Researcher: The target is a bacterial gamma-glutamylcyclotransferase family protein, with this sequence: MLLFVYGTLKRGGANHGLLAQQRFIGEARTVRGFTLFALDGYPGLIAAPHAAGVTGEVWDVNAPQSLVLDEFEGVAEGLYARELIALAPPFESASVETYYYLRNVEGRRPLGDTWRG

The starting nanobody is: EVQLVESGGGLVEAGGSLRLSCVASGLTSSIRLMAWFRQVPGQEREFVSHIFWKSGATYYADSVKGRFTISRDNAKNAMYLQMNELKPDDTAVYYCAARTGFYRGNIWSDDGYFWGQGTQVTVSS

Co-folded model of the target and the binder:
């Protein structure tokens, strides 16, 4: 499956080792309407109607590793959800998923479009 | 709360093998990741290996890759570290560690764990 990553899983990120055996596809950006918030050393992506969008990377992740990533991201416990996201060209016609942050961001610092570590 | 008890440490000659065990008790249903760390007095704790509790996916520090094997038995709430080809540089206190609930910082760090009391491993030359 294709996965858009924007945080600690990116190349150079603290948790990038979880993608070490997966295939890098390319740098990418979401369409408008998404933004990042600072959490406890990692970012959360949320929908925000007036936001410029989010920069990141697309990776081709195999089925076994997608389950490991879901476990890491706390999908079963409602921390993040893995769902489709619209990307800008060249990925506008691709079926790409990302991890949406599901918890409250009240009081968290907005990051805008790019997480730099 | 989770409580962790390590066992299996001891004195072994270089090139030898040792098997560490860790048994978890308390709220074990909340365990998500279990790990082995080691520490030499006066130094920071060093990541050795961890295992994702549900999937069984394993990861190793480069210094132990190919020599150490982590495994788990979910039914017994136990984790193991088989240590082969031991070297004097492997001498340390080995800690069993568990993360419960979500931890989304640096997964390789020693942050956000419950800790056992440690078991001494000494490798003589």
């Amino acid at each position: 499956m294709l996965l858009f990553v924007y945080g600690t899983l990116k190349r150079g990120g603290a948790n990038h080792g979880l993608l070490a055996q997966q295939r890098f596809i390319g740098e990418a950006r979401t369409v408008r309407g998404f933004t990042l918030f600072a959490l406890d050393g990692y970012p959360g992506l949320i929908a925000a109607p007036h936001a410029a969008g989010v920069t990141g990377e697309v990776w081709d992740v195999n089925a076994p590793q997608s389950l490991v990533l879901d476990e890491f991201e706390g999908v079963a416990e409602g921390l993040y959800a893995r769902e489709l996201i619209a990307l800008a060209p060249p990925f506008e016609s691709a079926s790409v998923e990302t991890y949406y942050y599901l918890r409250n961001v009240e009081g968290r610092r907005p990051l805008g479009d790019t997480w730099r570590g | 709360e989770v409580q962790l008890v390590e066992s299996g440490g001891g004195l072994v000659e270089a090139g030898g093998s040792l098997r560490l065990s860790c048994v978890a008790s308390g709220l074990t249903s909340s365990i998500r990741l279990m790990a082995w760390f080691r520490q030499v007095p006066g130094q920071e704790r060093e990541f050795v290996s961890h295992i994702f509790w549900k999937s069984g996916a394993t990861y190793y520090a480069d210094s132990v890759k190919g020599r150490f094997t982590i495994s788990r038995d979910n039914a017994k709430n136990a984790m193991y570290l088989q240590m082969n080809e031991l070297k004097p540089d492997d001498t340390a206190v080995y800690y069993c560690a568990a993360r419960t609930g979500f931890y989304r910082g640096n997964i390789w760090s020693d942050d956000g764990y419950f800790w056992g009391q440690g078991t001494q491993v000494t490798v003589s030359s």

Modeller: Every structure and binding outcome here comes from computation rather than experiment.

Researcher: What happens with Ser55→Val in the binder's CDR2 and Arg104→Ser in its CDR3?

Modeller: The pair is expected to reduce affinity sharply. Valine keeps a backbone hydrogen bond to target Glu71 and lies against target Leu67 and Val68, but cannot replace serine's side-chain bond to Glu71. Ser104 still touches target Tyr42, while losing arginine's contact with target Phe72 and salt bridge to Glu73.

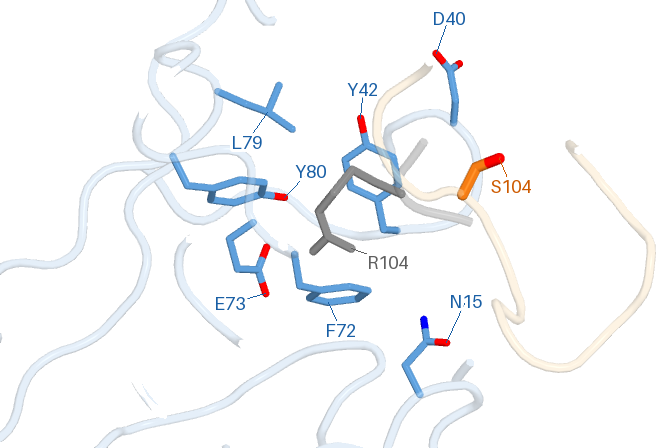
Arg104→Ser, with the old side chain gray, the new one orange, and target residues including Tyr42, Phe72 and Glu73 blue. Here and below, any dashes link polar atoms that lie close in one sampled model; the text follows the consensus of the predictions, so the two can differ.

Researcher: And Arg104→Ser alone?

Modeller: The predicted effect is negative, though less severe. Serine only grazes target Asp40, Gly41 and Tyr42, and the salt bridge is again missing. The comparison suggests that Val55 adds a cost of its own in the pair. The starting design remains the template, the best so far.

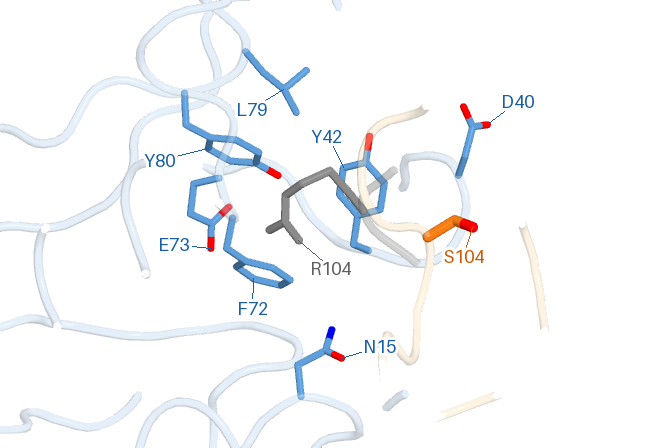
Arg104→Ser beside target Asp40, Tyr42, Phe72 and Glu73.

Researcher: What about Ser55→Gly with Arg104→Gly?

Modeller: This is expected to reduce affinity greatly. The variant has no reliably modelled placement, so its contacts are unknown. Glycine removes the side chains that engage target Glu71 and Glu73, and may also loosen both loops.

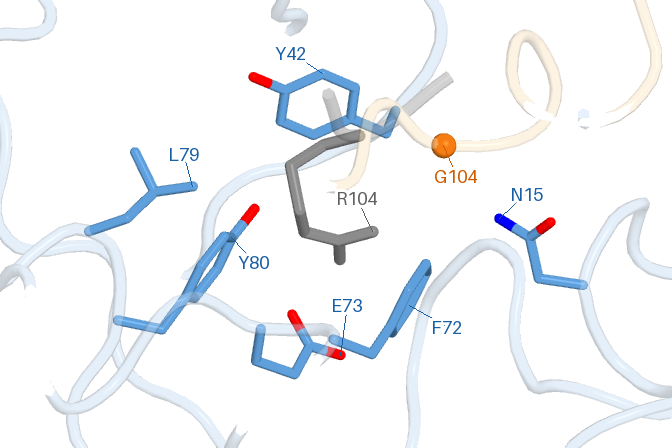
Arg104→Gly, overlaid on the template's pose, near target Tyr42, Phe72 and Glu73.

Researcher: How does Ile107→Tyr in CDR3 fare?

Modeller: Its predicted effect is strongly negative. Isoleucine fits against target Asn15 and Phe72 and makes a backbone hydrogen bond to Asn15. The variant's binding geometry is uncertain, but a larger ring with a polar tip may be hard to accommodate there.

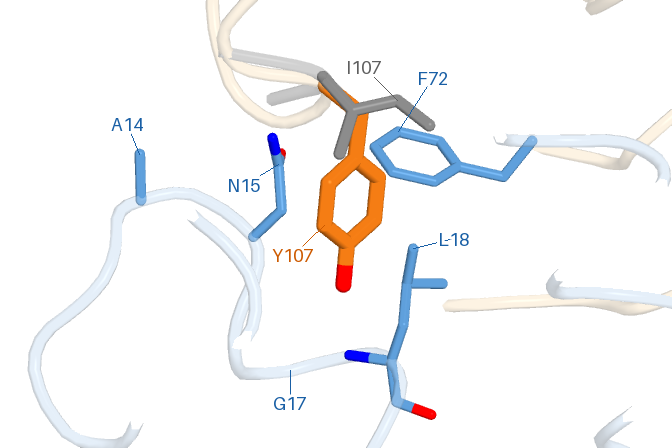
Ile107→Tyr among target Asn15, Leu18 and Phe72.

Researcher: What does Gly105→Glu do in the same loop?

Modeller: It is expected to enhance affinity, and joins the template. Glutamate rests against target Gly41, and the backbone hydrogen bond to target Asn15 passes from binder position 105 to Arg104. Binder Arg32 and Lys54 also gain contacts with target Glu71. Glu105 forms no salt bridge, so the benefit may come from how the loop settles.

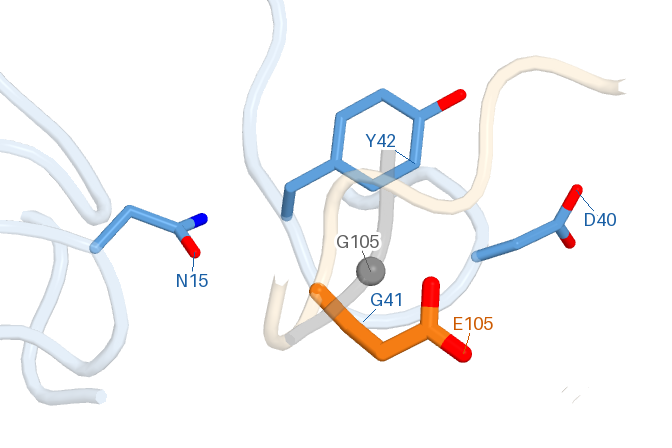
Gly105→Glu near target Asn15, Asp40, Gly41 and Tyr42.

Researcher: On that template, what about Ile107→Leu?

Modeller: The predicted effect is roughly neutral. Leucine preserves the backbone bond to target Asn15 and the contact with Phe72, while trading packing against Asn15 for target Leu18. Binder Trp108 loses its own contact with Leu18. A similarly sized aliphatic side chain seems acceptable, but the template keeps isoleucine.

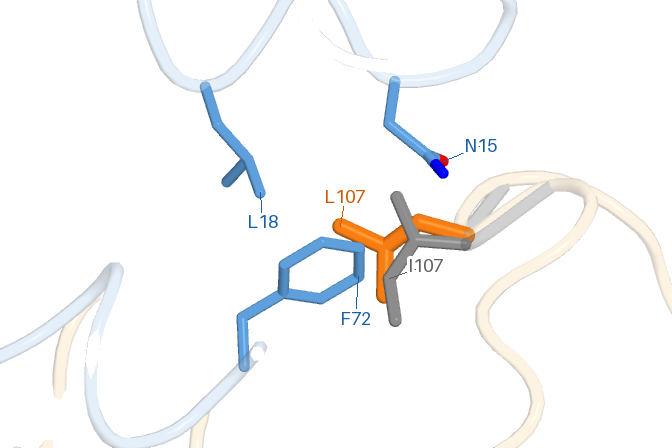
Ile107→Leu with target Asn15, Leu18 and Phe72.

Researcher: And Ile107→Asp?

Modeller: Aspartate is expected to reduce affinity sharply. No dependable arrangement of the complex emerges. A short, charged side chain is probably a poor substitute for isoleucine's hydrophobic surface beside target Phe72.

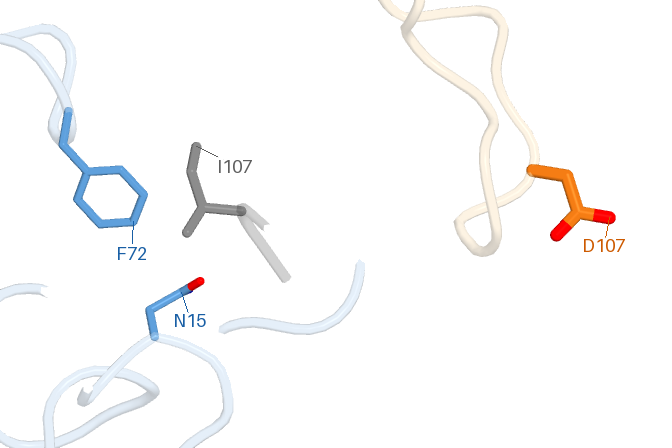
Ile107→Asp, superimposed on the template's pose, beside target Asn15 and Phe72.

Researcher: What comes of Phe102→Val with Asn106→His, both in CDR3?

Modeller: Together they have a strongly negative predicted effect. In the template, Phe102 covers target Gly74, Glu77 and Leu79, while Asn106 touches target Ala14. Valine may be too small or histidine too bulky, but the variant cannot be placed with confidence, and neither change is isolated.

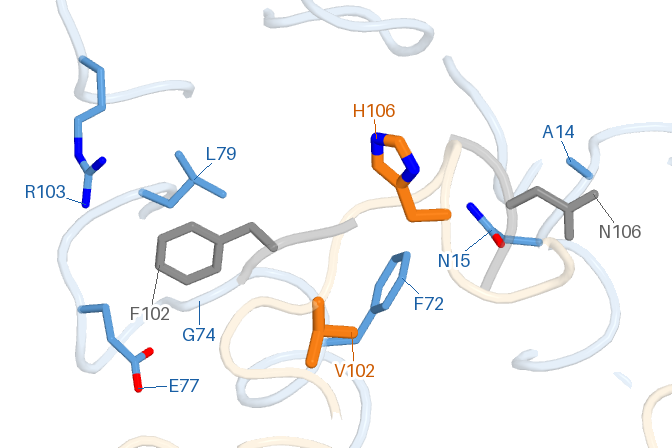
Phe102→Val and Asn106→His, overlaid on the template's pose, near target Ala14, Gly74, Glu77 and Leu79.

Researcher: How about Glu105→Arg with Ile107→Phe?

Modeller: That combination is expected to reduce affinity greatly. Arginine still touches target Gly41. Phenylalanine keeps the backbone bond to target Asn15 and lies against Leu18 and Phe72, much as leucine does. Binder Trp108 loses its hydrogen bond to the backbone of target Ala14, but the contacts do not clearly explain so large a drop or identify the change responsible.

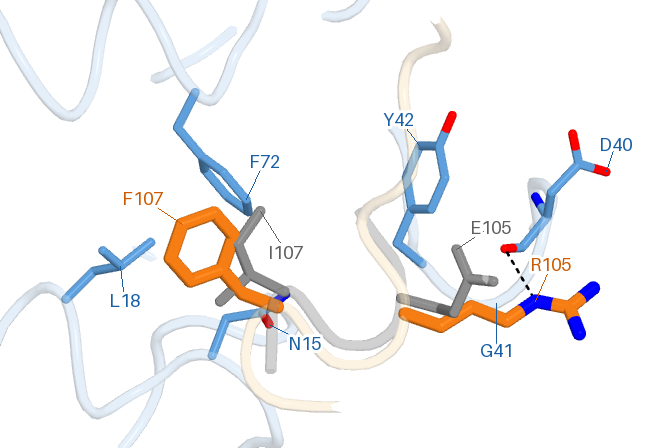
Glu105→Arg and Ile107→Phe among target Asn15, Leu18, Gly41 and Phe72.

Researcher: In CDR2, what does Phe52→Tyr do?

Modeller: The predicted effect is large and negative. Phenylalanine nestles among target Leu18, Val68, Glu71 and Phe72, a mostly hydrophobic helical surface. The added hydroxyl may crowd that site or be buried without a partner, though there is no trustworthy pose to confirm either.

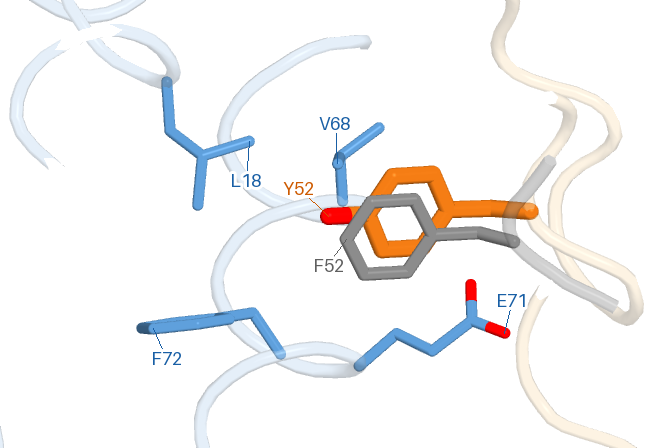
Phe52→Tyr with target Leu18, Val68, Glu71 and Phe72.

Researcher: And Tyr59→Ser, also in CDR2?

Modeller: It is expected to reduce affinity substantially. Tyrosine both leans on target Leu18 and hydrogen-bonds to target Gln65. The new contacts are uncertain, but serine is probably too short to do either job.

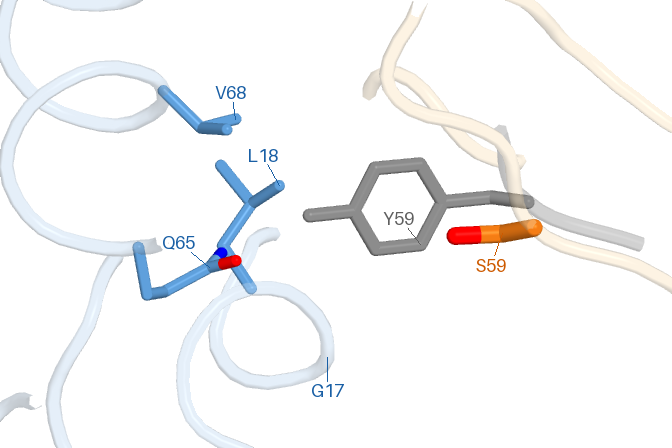
Tyr59→Ser near target Leu18, Gln65 and Val68.

Researcher: What happens with Phe102→Ala?

Modeller: Here the predicted effect is strongly negative. Alanine retains contact with target Leu79 but loses Gly74 and Glu77. Binder Ile107 also parts from target Phe72, and binder Trp108 from target Leu18. New contacts from binder Arg32, Trp53 and Arg104 do not compensate, suggesting that the ring helps seat the wider CDR3 loop.

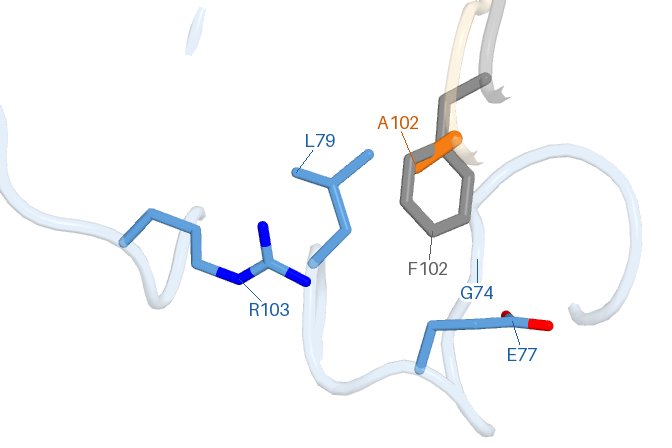
Phe102→Ala beside target Gly74, Glu77 and Leu79.

Researcher: What about Arg104→Lys with Glu105→Ala?

Modeller: The pair is expected to enhance affinity, and both changes enter the template. Lysine keeps arginine's salt bridge to target Glu73, backbone bond to Asn15 and packing against Tyr42, Phe72 and Tyr80. It gives up a hydrogen bond to Tyr80 and gains contact with target Leu79. Alanine still touches target Gly41. Lysine may fit better, or removing a negative charge near target Asp40 may help; their contributions cannot be separated.

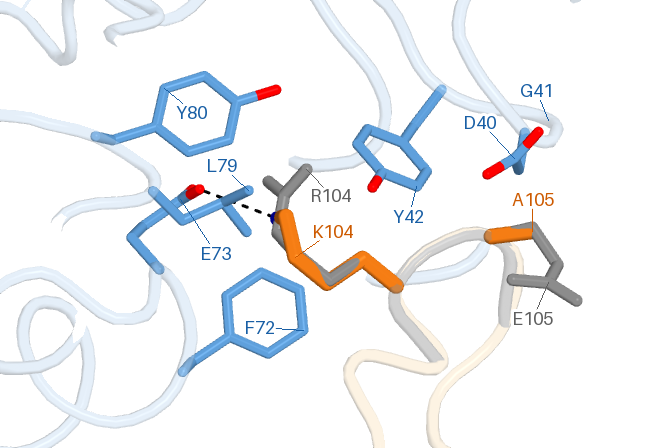
Arg104→Lys and Glu105→Ala among target Asp40, Gly41, Tyr42, Glu73, Leu79 and Tyr80.

Researcher: How does Lys104→Ser fare with Trp108→Phe in CDR3?

Modeller: Their predicted effect is strongly negative. Serine keeps the backbone bond to target Asn15 but loses lysine's salt bridge and packing. Phenylalanine still meets target Gly17 and Leu18 and adds Asn15, yet lacks the ring NH that lets tryptophan bond to the backbone of target Ala14. Either loss may contribute, despite new contacts from neighbouring binder residues.

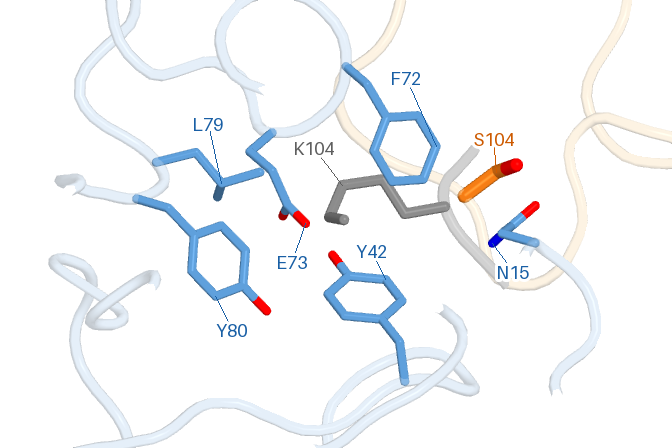
Lys104→Ser beside target Asn15, Tyr42, Phe72 and Glu73.

Researcher: And Phe52→Leu with Lys104→Thr?

Modeller: This variant is expected to reduce affinity sharply, and its position on the target is unresolved. Leucine offers less surface to the patch around target Val68, while threonine lacks the reach and charge to pair with target Glu73 as lysine does. Both are plausible causes.

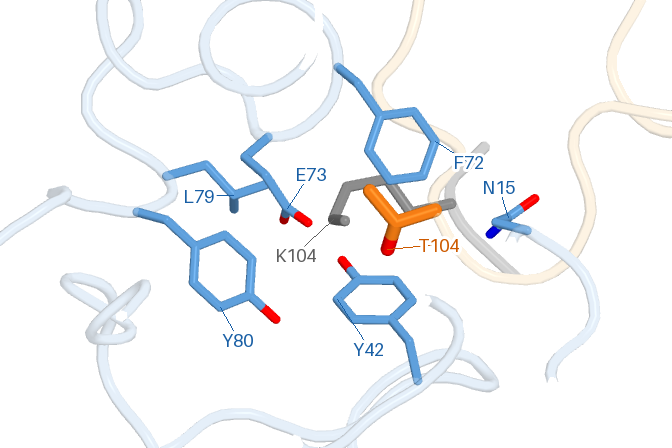
Lys104→Thr, overlaid on the template's pose, near target Tyr42, Phe72 and Glu73.

Researcher: Which design comes out best overall?

Modeller: The template with Lys104 and Ala105. Its net changes, Arg104→Lys and Gly105→Ala, are together expected to enhance affinity greatly over the start, and its interface is confidently modelled. Its sequence is: EVQLVESGGGLVEAGGSLRLSCVASGLTSSIRLMAWFRQVPGQEREFVSHIFWKSGATYYADSVKGRFTISRDNAKNAMYLQMNELKPDDTAVYYCAARTGFYKANIWSDDGYFWGQGTQVTVSS

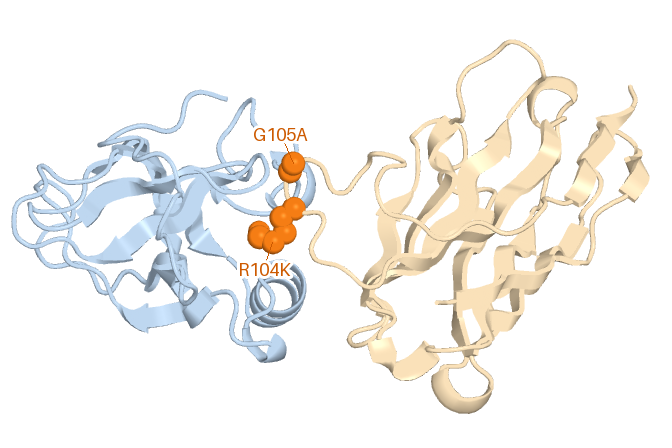
The whole final complex, with the target pale blue, the binder pale orange, and the side chains from Arg104→Lys and Gly105→Ala as orange spheres.

Researcher: What does this target want from a binder?

Modeller: The predictions favor hydrophobic cover for target Leu18, Val68 and Phe72, supplied by binder Phe52 and isoleucine or leucine at 107. They also favor large aromatics at binder positions 59 and 102: tyrosine reaching target Gln65, and phenylalanine over target Gly74 and Leu79.

The target's acidic residues call for polar partners. A long, positive side chain at binder 104 pairs with target Glu73, and does best as lysine alongside Ala105. Binder Lys54 and Ser55 hydrogen-bond to target Glu71, and binder Arg32 pairs with target Glu77. Elsewhere, binder Trp108 bonds to target Ala14. None of those four binder residues is changed alone, so their importance is less certain.

The predictions argue against short side chains at binder positions 59, 102 and 104, tyrosine at 52, and tyrosine or aspartate at 107.